# Editing a nanobody against a KH domain-containing protein

The target is a KH domain-containing protein from Halobacteria.

Target sequence: MTKEPIEVLDDLANQVADEFEAYRQPDEFKDVSLVIENSDEERPTLIVHVDREDAESLADRIEEFLREHGARTERERHSATDVRVLATVD

Starting nanobody, numbered sequentially along the chain: QVQLQESGGGLVQAGGSLRLSCAASGSISGPYIMGWYRQAPGKEREFVAAISRRGSTKYADSVKGRFTISRDNAKNTVYLQMNSLKPEDTAVYYCAVLTFNPDEDDYWGQGTQVTVSS

Co-folded model of the target and the binder:
């Protein structure tokens, strides 16, 4: 009963949302957002975009969490407050 | 698209209880949180309670210990058990879905009136 990578990443996305308590008011800017990119040419990738003052430290925690749950992670740093964590699984 | 339907509102005396329900129809992409917000006349809408797909909960300080949020994932329905109601709890209660996908808006219900008489 092996889950497909995209199903594993969907489960991880829900865990990140829950673990890091990214509760905001409705219709406010999403300073933490999540999307899974799934194209025919590349493996599915979970992108966690952090756009807030403590982006680097929050990204550290998110990457640690994802790695503990079996993902490989990379970080794309756009600024001290604008960081993307990219996660894949086998 | 997702549509949210609240039910269970009404008139109750102070100290009483009500149970609100919010049924979601349709599909939601990716992770989301369901919650309850309320708006009294002349006031801004305020957070009441929220629950994640995994069951993690959060409450406003003003309702902790009196209100309990829960969900039935099979029915895609969220409940708000409101005990020890006070006149200050009088408001229109809205169900909402907060999405994490940057390209998807949040969803709101139409609201259900809760009136607590002294």
């Amino acid at each position: 009963m092996t889950k497909e990578p995209i199903e594993v990443l969907d489960d991880l996305a829900n865990q990140v949302a829950d673990e890091f308590e990214a509760y905001r008011q409705p219709d406010e800017f999403k300073d933490v957002s999540l999307v899974i990119e799934n194209s025919d040419e590349e493996r599915p990738t979970l992108i966690v975009h952090v756009d807030r003052e403590d982006a680097e430290s929050l990204a550290d925690r998110i990457e640690e969490f994802l790695r503990e749950h079996g993902a490989r992670t990379e970080r794309e740093r756009h600024s001290a407050t604008d960081v993307r964590v990219l996660a894949t699984v086998d | 698209q997702v549509q949210l339907q609240e039910s269970g509102g009404g008139l109750v005396q102070a100290g009483g209880s009500l149970r609100l329900s919010c049924a979601a129809s349709g599909s939601i992409s990716g992770p989301y949180i369901m919650g309850w917000y309320r708006q009294a006349p002349g006031k801004e809408r305020e957070f009441v309670a929220a629950i994640s797909r995994r069951g993690s909960t959060k409450y406003a300080d003003s309702v902790k210990g009196r209100f309990t949020i829960s969900r039935d994932n099979a029915k895609n329905t969220v409940y708000l058990q409101m005990n020890s109601l006070k006149p200050e709890d009088t408001a229109v209660y809205y169900c909402a879905v907060l999405t994490f996908n940057p390209d998807e808006d949040d969803y709101w219900g139409q609201g259900t009136q809760v009136t607590v008489s002294s």

All structures and binding effects here are computed, not measured.

## Design 1

Q: The binder changes Gly30 to Asn in CDR1 and Thr99 to Arg in CDR3. Gly30 has no stable contact, while Thr99 hydrogen-bonds to target Arg24 and Lys30. Which way does binding move?

A: Sharply downward, by prediction, so the parent sequence stays. The variant cannot be placed reliably. Arginine may be too long and too positive beside two basic target residues.

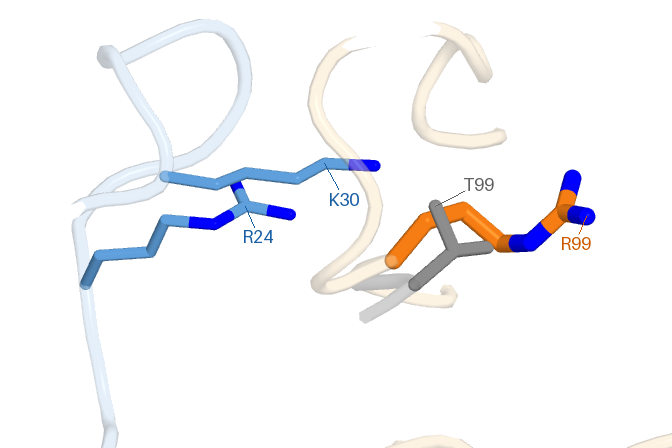
Thr99 to Arg, laid onto the parent's pose near target Arg24 and Lys30, with the old side chain gray, the new orange and target residues blue. Here and below, any dashes link polar atoms that lie close in one sampled model; a bond that most other predictions lack is treated as absent in the text.

## Design 2

Q: In CDR2, Ser52 hydrogen-bonds to target Asp18 and Lys58 rests against target Tyr23. Do Ser52 to Tyr and Lys58 to Phe damage the interface?

A: Yes, predicted binding suffers badly, and both are dropped. No trustworthy pose emerges, but a tyrosine ring may not fit where serine's small hydroxyl meets Asp18.

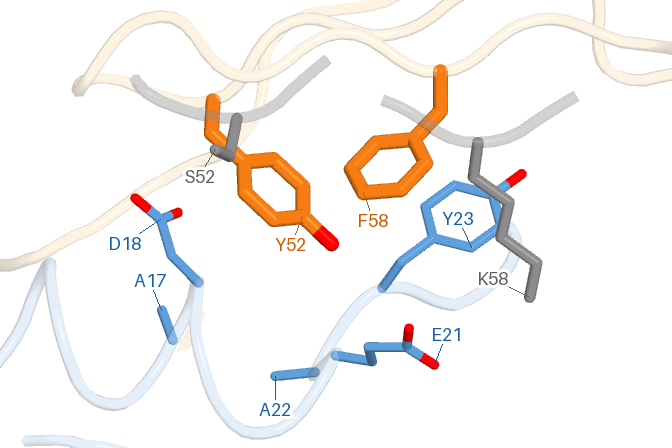
Ser52 to Tyr and Lys58 to Phe, near target Asp18 and Tyr23.

## Design 3

Q: CDR2's Ser56 grazes target Asp18 and Tyr23. CDR3's Phe100 lies against target Ala17 and Leu34, pairing backbones with the latter. Do Ser56 to Lys and Phe100 to Glu weaken or strengthen the association?

A: They are predicted to weaken it and are discarded. The pose is uncertain, though burying a carboxylate against nonpolar Ala17 and Leu34 would probably be costly.

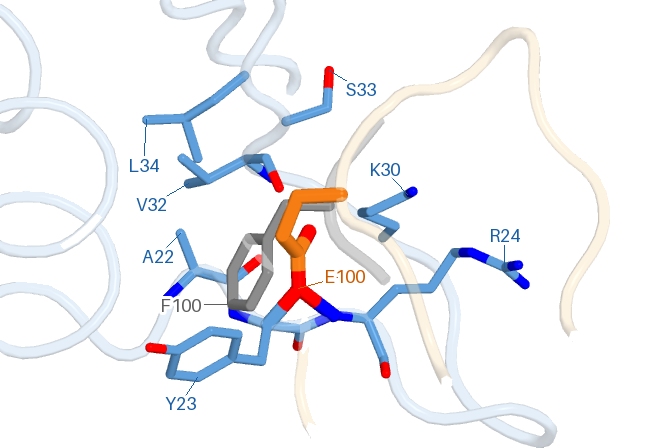
Phe100 to Glu, with target Val32, Ser33 and Leu34.

## Design 4

Q: Gly30 to Asn, at a position without steady contact, now accompanies Thr99 to Glu, where the binder hydrogen-bonds to target Arg24 and Lys30. Is this a weaker or stronger partner?

A: Much weaker, the prediction suggests, and it is set aside with no dependable pose. Both charges at 99 have now fared poorly, so shape may matter more, although the shared Asn30 could also be responsible.

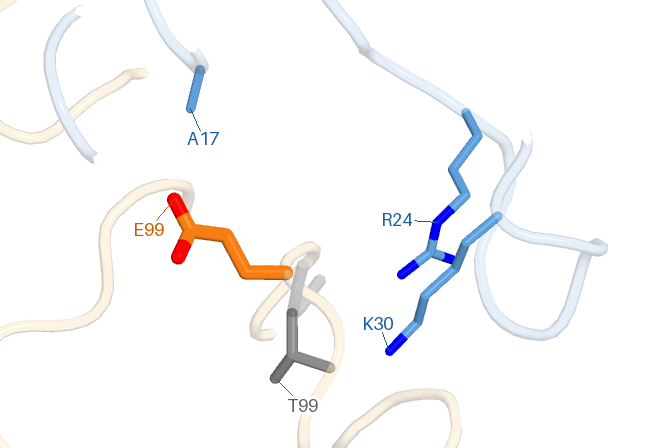
Thr99 to Glu, laid onto the parent's pose near target Arg24 and Lys30.

## Design 5

Q: Gly30 has no lasting contact, and the backbone of CDR3's Asn101 hydrogen-bonds to target Lys30. What do Gly30 to Lys and Asn101 to Asp do to predicted binding?

A: Decline. Neither is kept. Aspartate could in principle make the same backbone bond, and without a credible pose the loss remains unexplained.

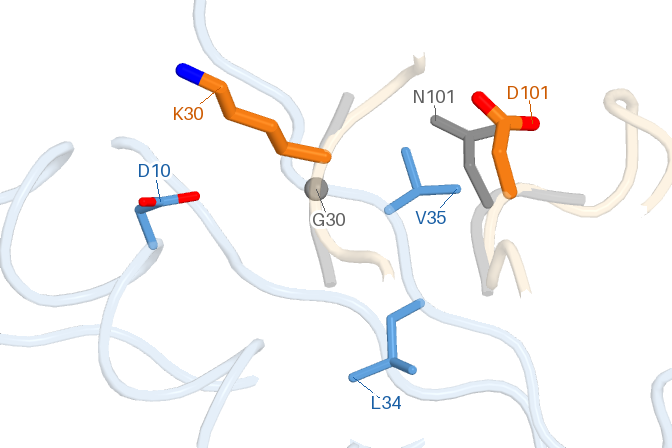
Asn101 to Asp and Gly30 to Lys, with target Asp10, Leu34 and Val35.

## Design 6

Q: Phe100 covers target Ala17 and Leu34. CDR3's Asp106 forms a salt bridge with target Arg24, touches Pro26 and bonds to Asp27's backbone, close to its like charge. Will Phe100 to Asp and Asp106 to His let the binder engage more strongly?

A: No, far less strongly in the model, so the parent sequence stands. Placement is unreliable, but the pair presumably sacrifices both nonpolar packing and a salt bridge.

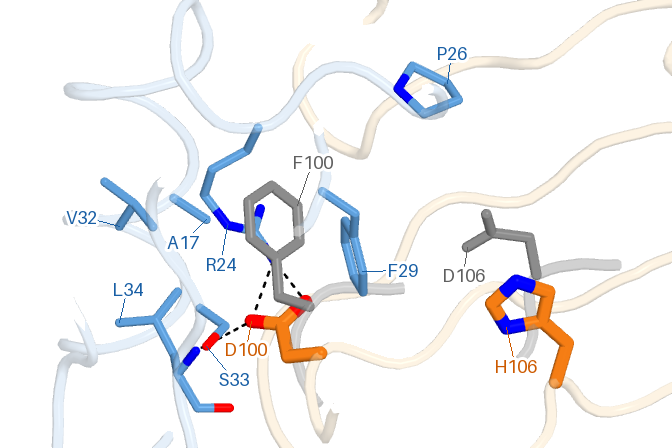
Phe100 to Asp and Asp106 to His, near target Ala17, Arg24, Pro26 and Leu34.

## Design 7

Q: Ser52 hydrogen-bonds to target Asp18, and the backbone of CDR3's Glu104 to target Lys30. In which direction do Ser52 to Lys and Glu104 to Trp shift binding?

A: Predicted binding deteriorates, and neither edit survives. The geometry is unresolved. Lysine complements Asp18's charge but may be too long here, and tryptophan removes an acid near Lys30.

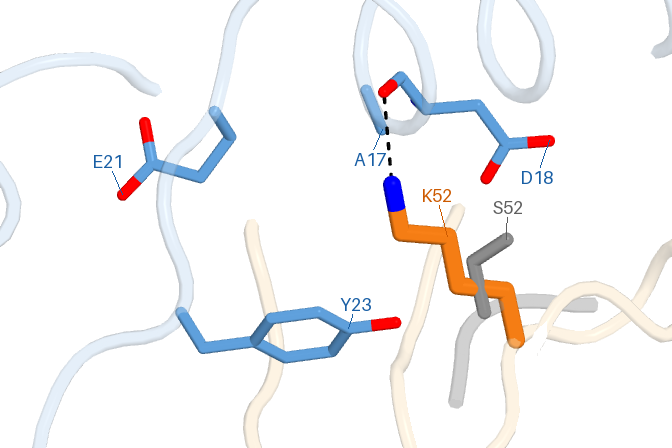
Ser52 to Lys, near target Asp18, Glu21 and Tyr23.

## Design 8

Q: In CDR3, Leu98 nestles against target Arg24 and Pro26, and Phe100 against Ala17 and Leu34. Do Leu98 to Trp and Phe100 to Gln harm the interface?

A: Yes, modelled binding suffers greatly, and the pair is rejected. No convincing pose is found. Tryptophan may crowd Pro26, while polar glutamine likely replaces an aromatic ring poorly.

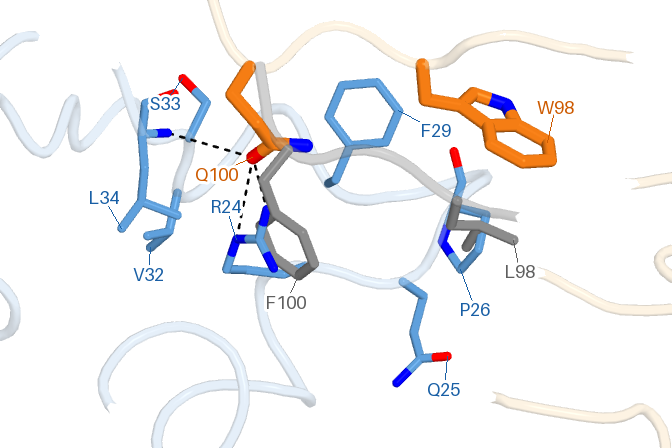
Phe100 to Gln and Leu98 to Trp, with target Arg24, Pro26 and Leu34.

## Design 9

Q: CDR2's Ala50 only brushes target Tyr23, while Leu98 contacts target Arg24 and Pro26. Do Ala50 to Leu and Leu98 to Phe loosen or tighten the association?

A: They are expected to loosen it and are left behind. The pose is doubtful, but both add bulk, perhaps where the shapes already match.

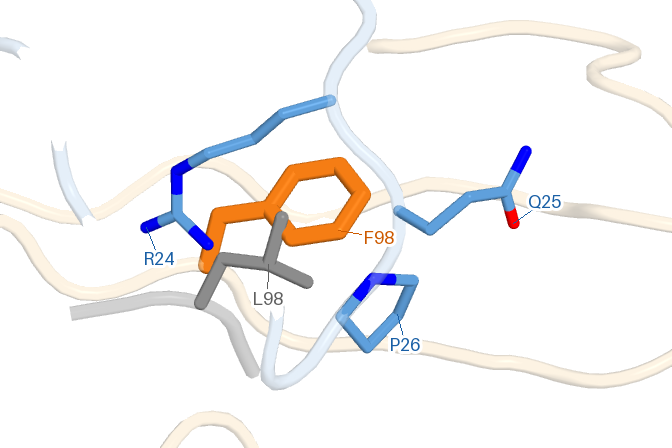
Leu98 to Phe, beside target Arg24, Gln25 and Pro26.

## Design 10

Q: CDR1's Ile33 leans on target Tyr23, and Thr99 hydrogen-bonds to target Arg24 and Lys30. Do Ile33 to Tyr and Thr99 to Val make a weaker or stronger partner?

A: Apparently neither, by prediction, so the parent sequence is retained. Tyr33 touches target Glu21 and Tyr23 and bonds to Ala17's backbone. Val99 keeps both backbone bonds but loses the side-chain bond to Lys30. Threonine's compact, branched shape may matter more than its hydroxyl, or Tyr33 may offset a loss.

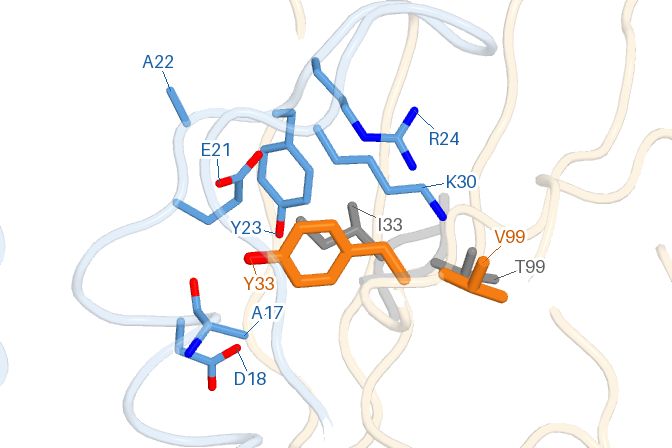
Ile33 to Tyr and Thr99 to Val, with target Ala17, Glu21, Tyr23, Arg24 and Lys30.

## Design 11

Q: Lys58 lies along target Tyr23, and Phe100 meets target Ala17 and Leu34. What verdict describes the predicted effect of Lys58 to Arg with Phe100 to Glu?

A: Decline, and a large one, so neither is adopted. The binder finds no reliable placement. Glu100 again accompanies a loss, plausibly through burial of its charge, though Arg58 may contribute.

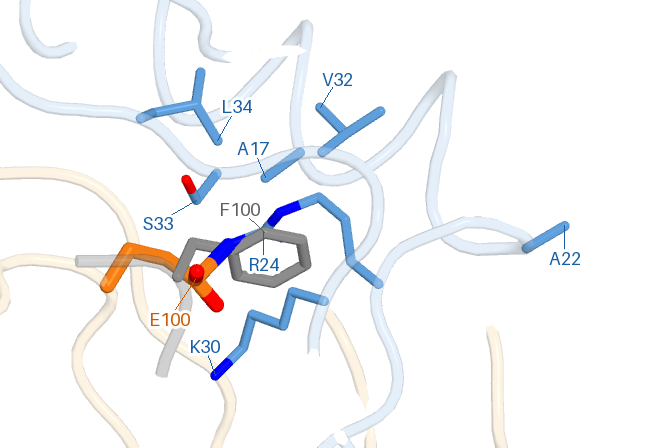
Phe100 to Glu, with target Ala17, Val32 and Leu34.

## Design 12

Q: Gly30 lacks a steady partner, whereas Thr99 bonds to target Arg24 and Lys30. Will Gly30 to Ser and Thr99 to Asn give a firmer hold?

A: No, a much weaker one is predicted, and both are dropped. The pose is unclear. Asparagine lacks the branching next to the backbone that threonine and valine share, which may help hold this loop extended.

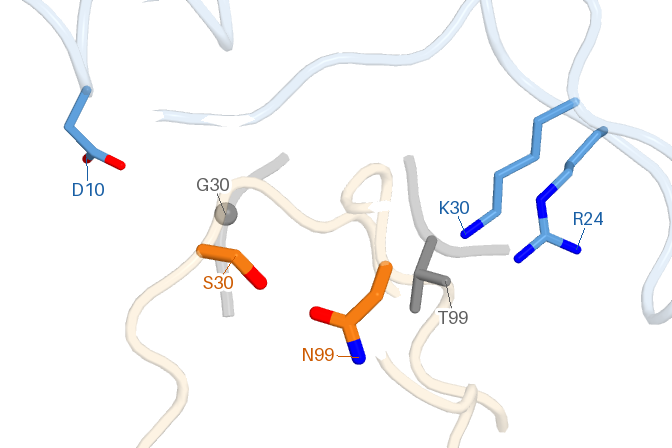
Thr99 to Asn and Gly30 to Ser, near target Asp10, Arg24 and Lys30.

## Design 13

Q: Ser52 hydrogen-bonds to target Asp18, and Phe100 sits against target Ala17 and Leu34. Which way do Ser52 to Ala and Phe100 to Gln move binding?

A: Downward in the calculation, leaving the parent sequence unchanged. There is no firm pose to inspect, but losing either the hydroxyl or the ring could account for it.

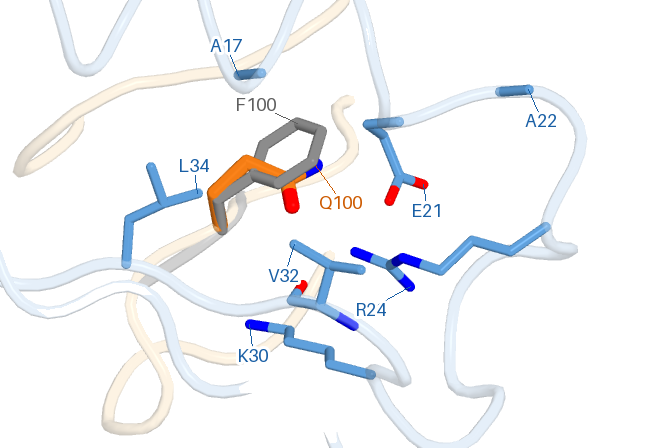
Phe100 to Gln, near target Ala17, Glu21 and Leu34.

## Design 14

Q: CDR1's Tyr32 skims target Asn14. CDR2's Arg54 touches target Asn14 and Gln15 and forms a salt bridge with Asp18. Do Tyr32 to Leu and Arg54 to Lys damage the interface?

A: Yes, predicted binding suffers, and neither is carried forward. The placement is uncertain. Lysine keeps the charge but may not reproduce the contacts of arginine's broad, flat tip along the target helix.

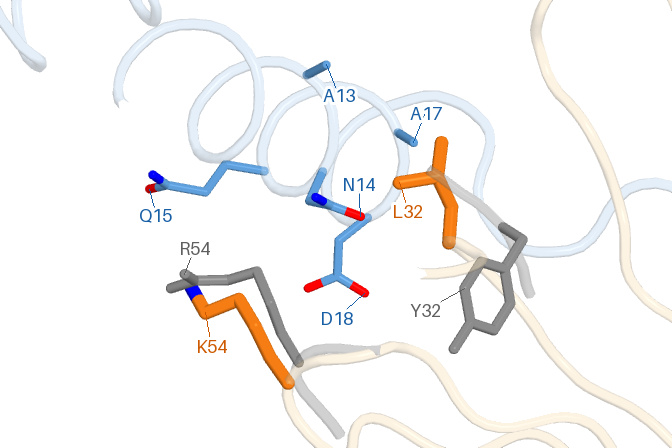
Arg54 to Lys and Tyr32 to Leu, near target Asn14, Gln15 and Asp18.

## Design 15

Q: Ser56 makes glancing contact with target Asp18 and Tyr23, and Phe100 rests on target Ala17 and Leu34. Do Ser56 to Arg and Phe100 to Tyr weaken or strengthen the association?

A: They are predicted to strengthen it, and this becomes the parent sequence. Arg56 lies against Asp18 and hydrogen-bonds to its backbone. Tyr100 preserves the ring's contacts and the backbone pairing with Leu34, and also reaches target Glu21. Keeping the ring while bringing positive charge to an acidic patch probably helps, though neither edit is tested alone.

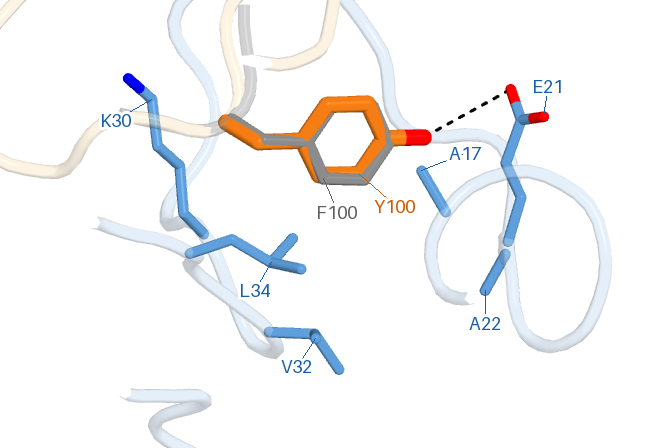
Phe100 to Tyr, with target Ala17, Glu21 and Leu34.

## Design 16

Q: In the new parent sequence, Gly30 just reaches target Asp10 and Tyr32 has no stable contact. Do Gly30 to Ser and Tyr32 to His make a weaker or stronger partner?

A: Much stronger, the model indicates, and both join the parent sequence. Ser30 hydrogen-bonds to target Asp10 and Asn14, while His32 makes no steady contact. Those bonds may anchor CDR1, but His32 could help indirectly. Ser30 also appears in design 12, where Asn99 may have masked any benefit.

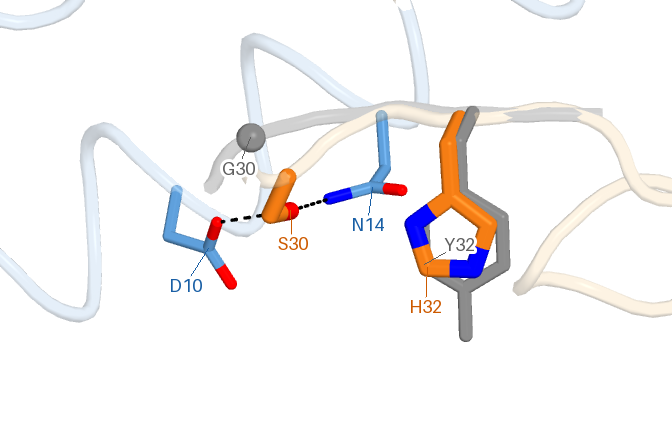
Gly30 to Ser and Tyr32 to His, near target Asp10 and Asn14.

## Design 17

Q: Ser30 bonds to target Asp10 and Asn14, and Leu98 contacts target Arg24 and Pro26. What is the predicted consequence of Ser30 to Arg and Leu98 to Ile?

A: Decline, a steep one, so neither is kept. Arg30 forms a salt bridge with Asp10 but loses the Asn14 bond. Ile98 retains leucine's partners, and binder Asp106 gains a salt bridge with target Lys30. The contacts do not fully explain the drop, though serine's short bonds or leucine's exact shape may matter.

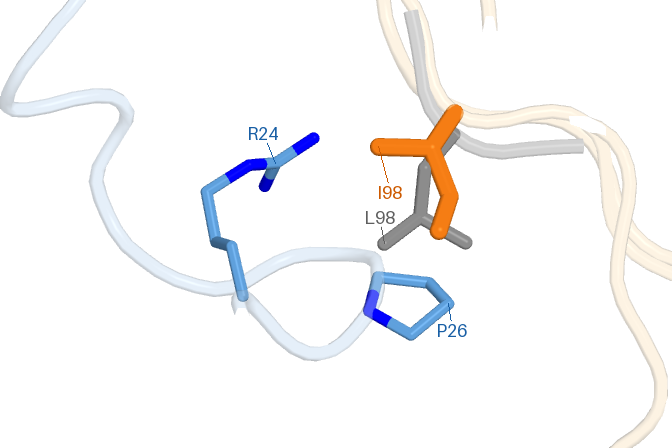
Leu98 to Ile, beside target Arg24 and Pro26.

## The best design and what the target wants

Design 16 is best overall, carrying Gly30 to Ser, Tyr32 to His, Ser56 to Arg and Phe100 to Tyr. Its predicted binding is far better than the start's, with moderate confidence in the interface.

Final sequence: QVQLQESGGGLVQAGGSLRLSCAASGSISSPHIMGWYRQAPGKEREFVAAISRRGRTKYADSVKGRFTISRDNAKNTVYLQMNSLKPEDTAVYYCAVLTYNPDEDDYWGQGTQVTVSS

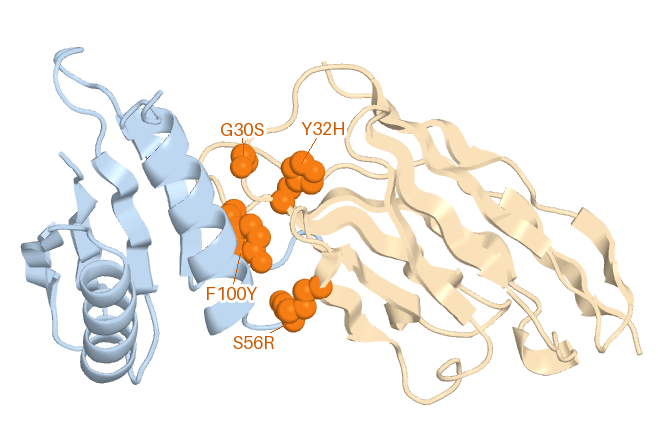
The final complex, with the target pale blue, the binder pale orange and side chains that differ from the start as orange spheres.

Along the target helix, the predictions favor small hydroxyls on the binder: Ser30 for Asp10 and Asn14, and Ser52 for Asp18. Binder arginines at 53, 54 and 56 meet the acidic Asp10, Asp18 and Glu21.

In CDR3, they favor an aromatic ring at 100 against target Ala17 and Leu34, a compact branched residue at 99, and leucine at 98 against target Arg24 and Pro26. Binder Asp106 pairs with Arg24, while framework Tyr37 and Trp108 also contact Pro26.

The predictions discourage acids or glutamine at 100, charged residues or asparagine at 99, long basic side chains at 30, and replacing Ser52 or Leu98. Because every edit comes in a pair, these preferences remain inferences.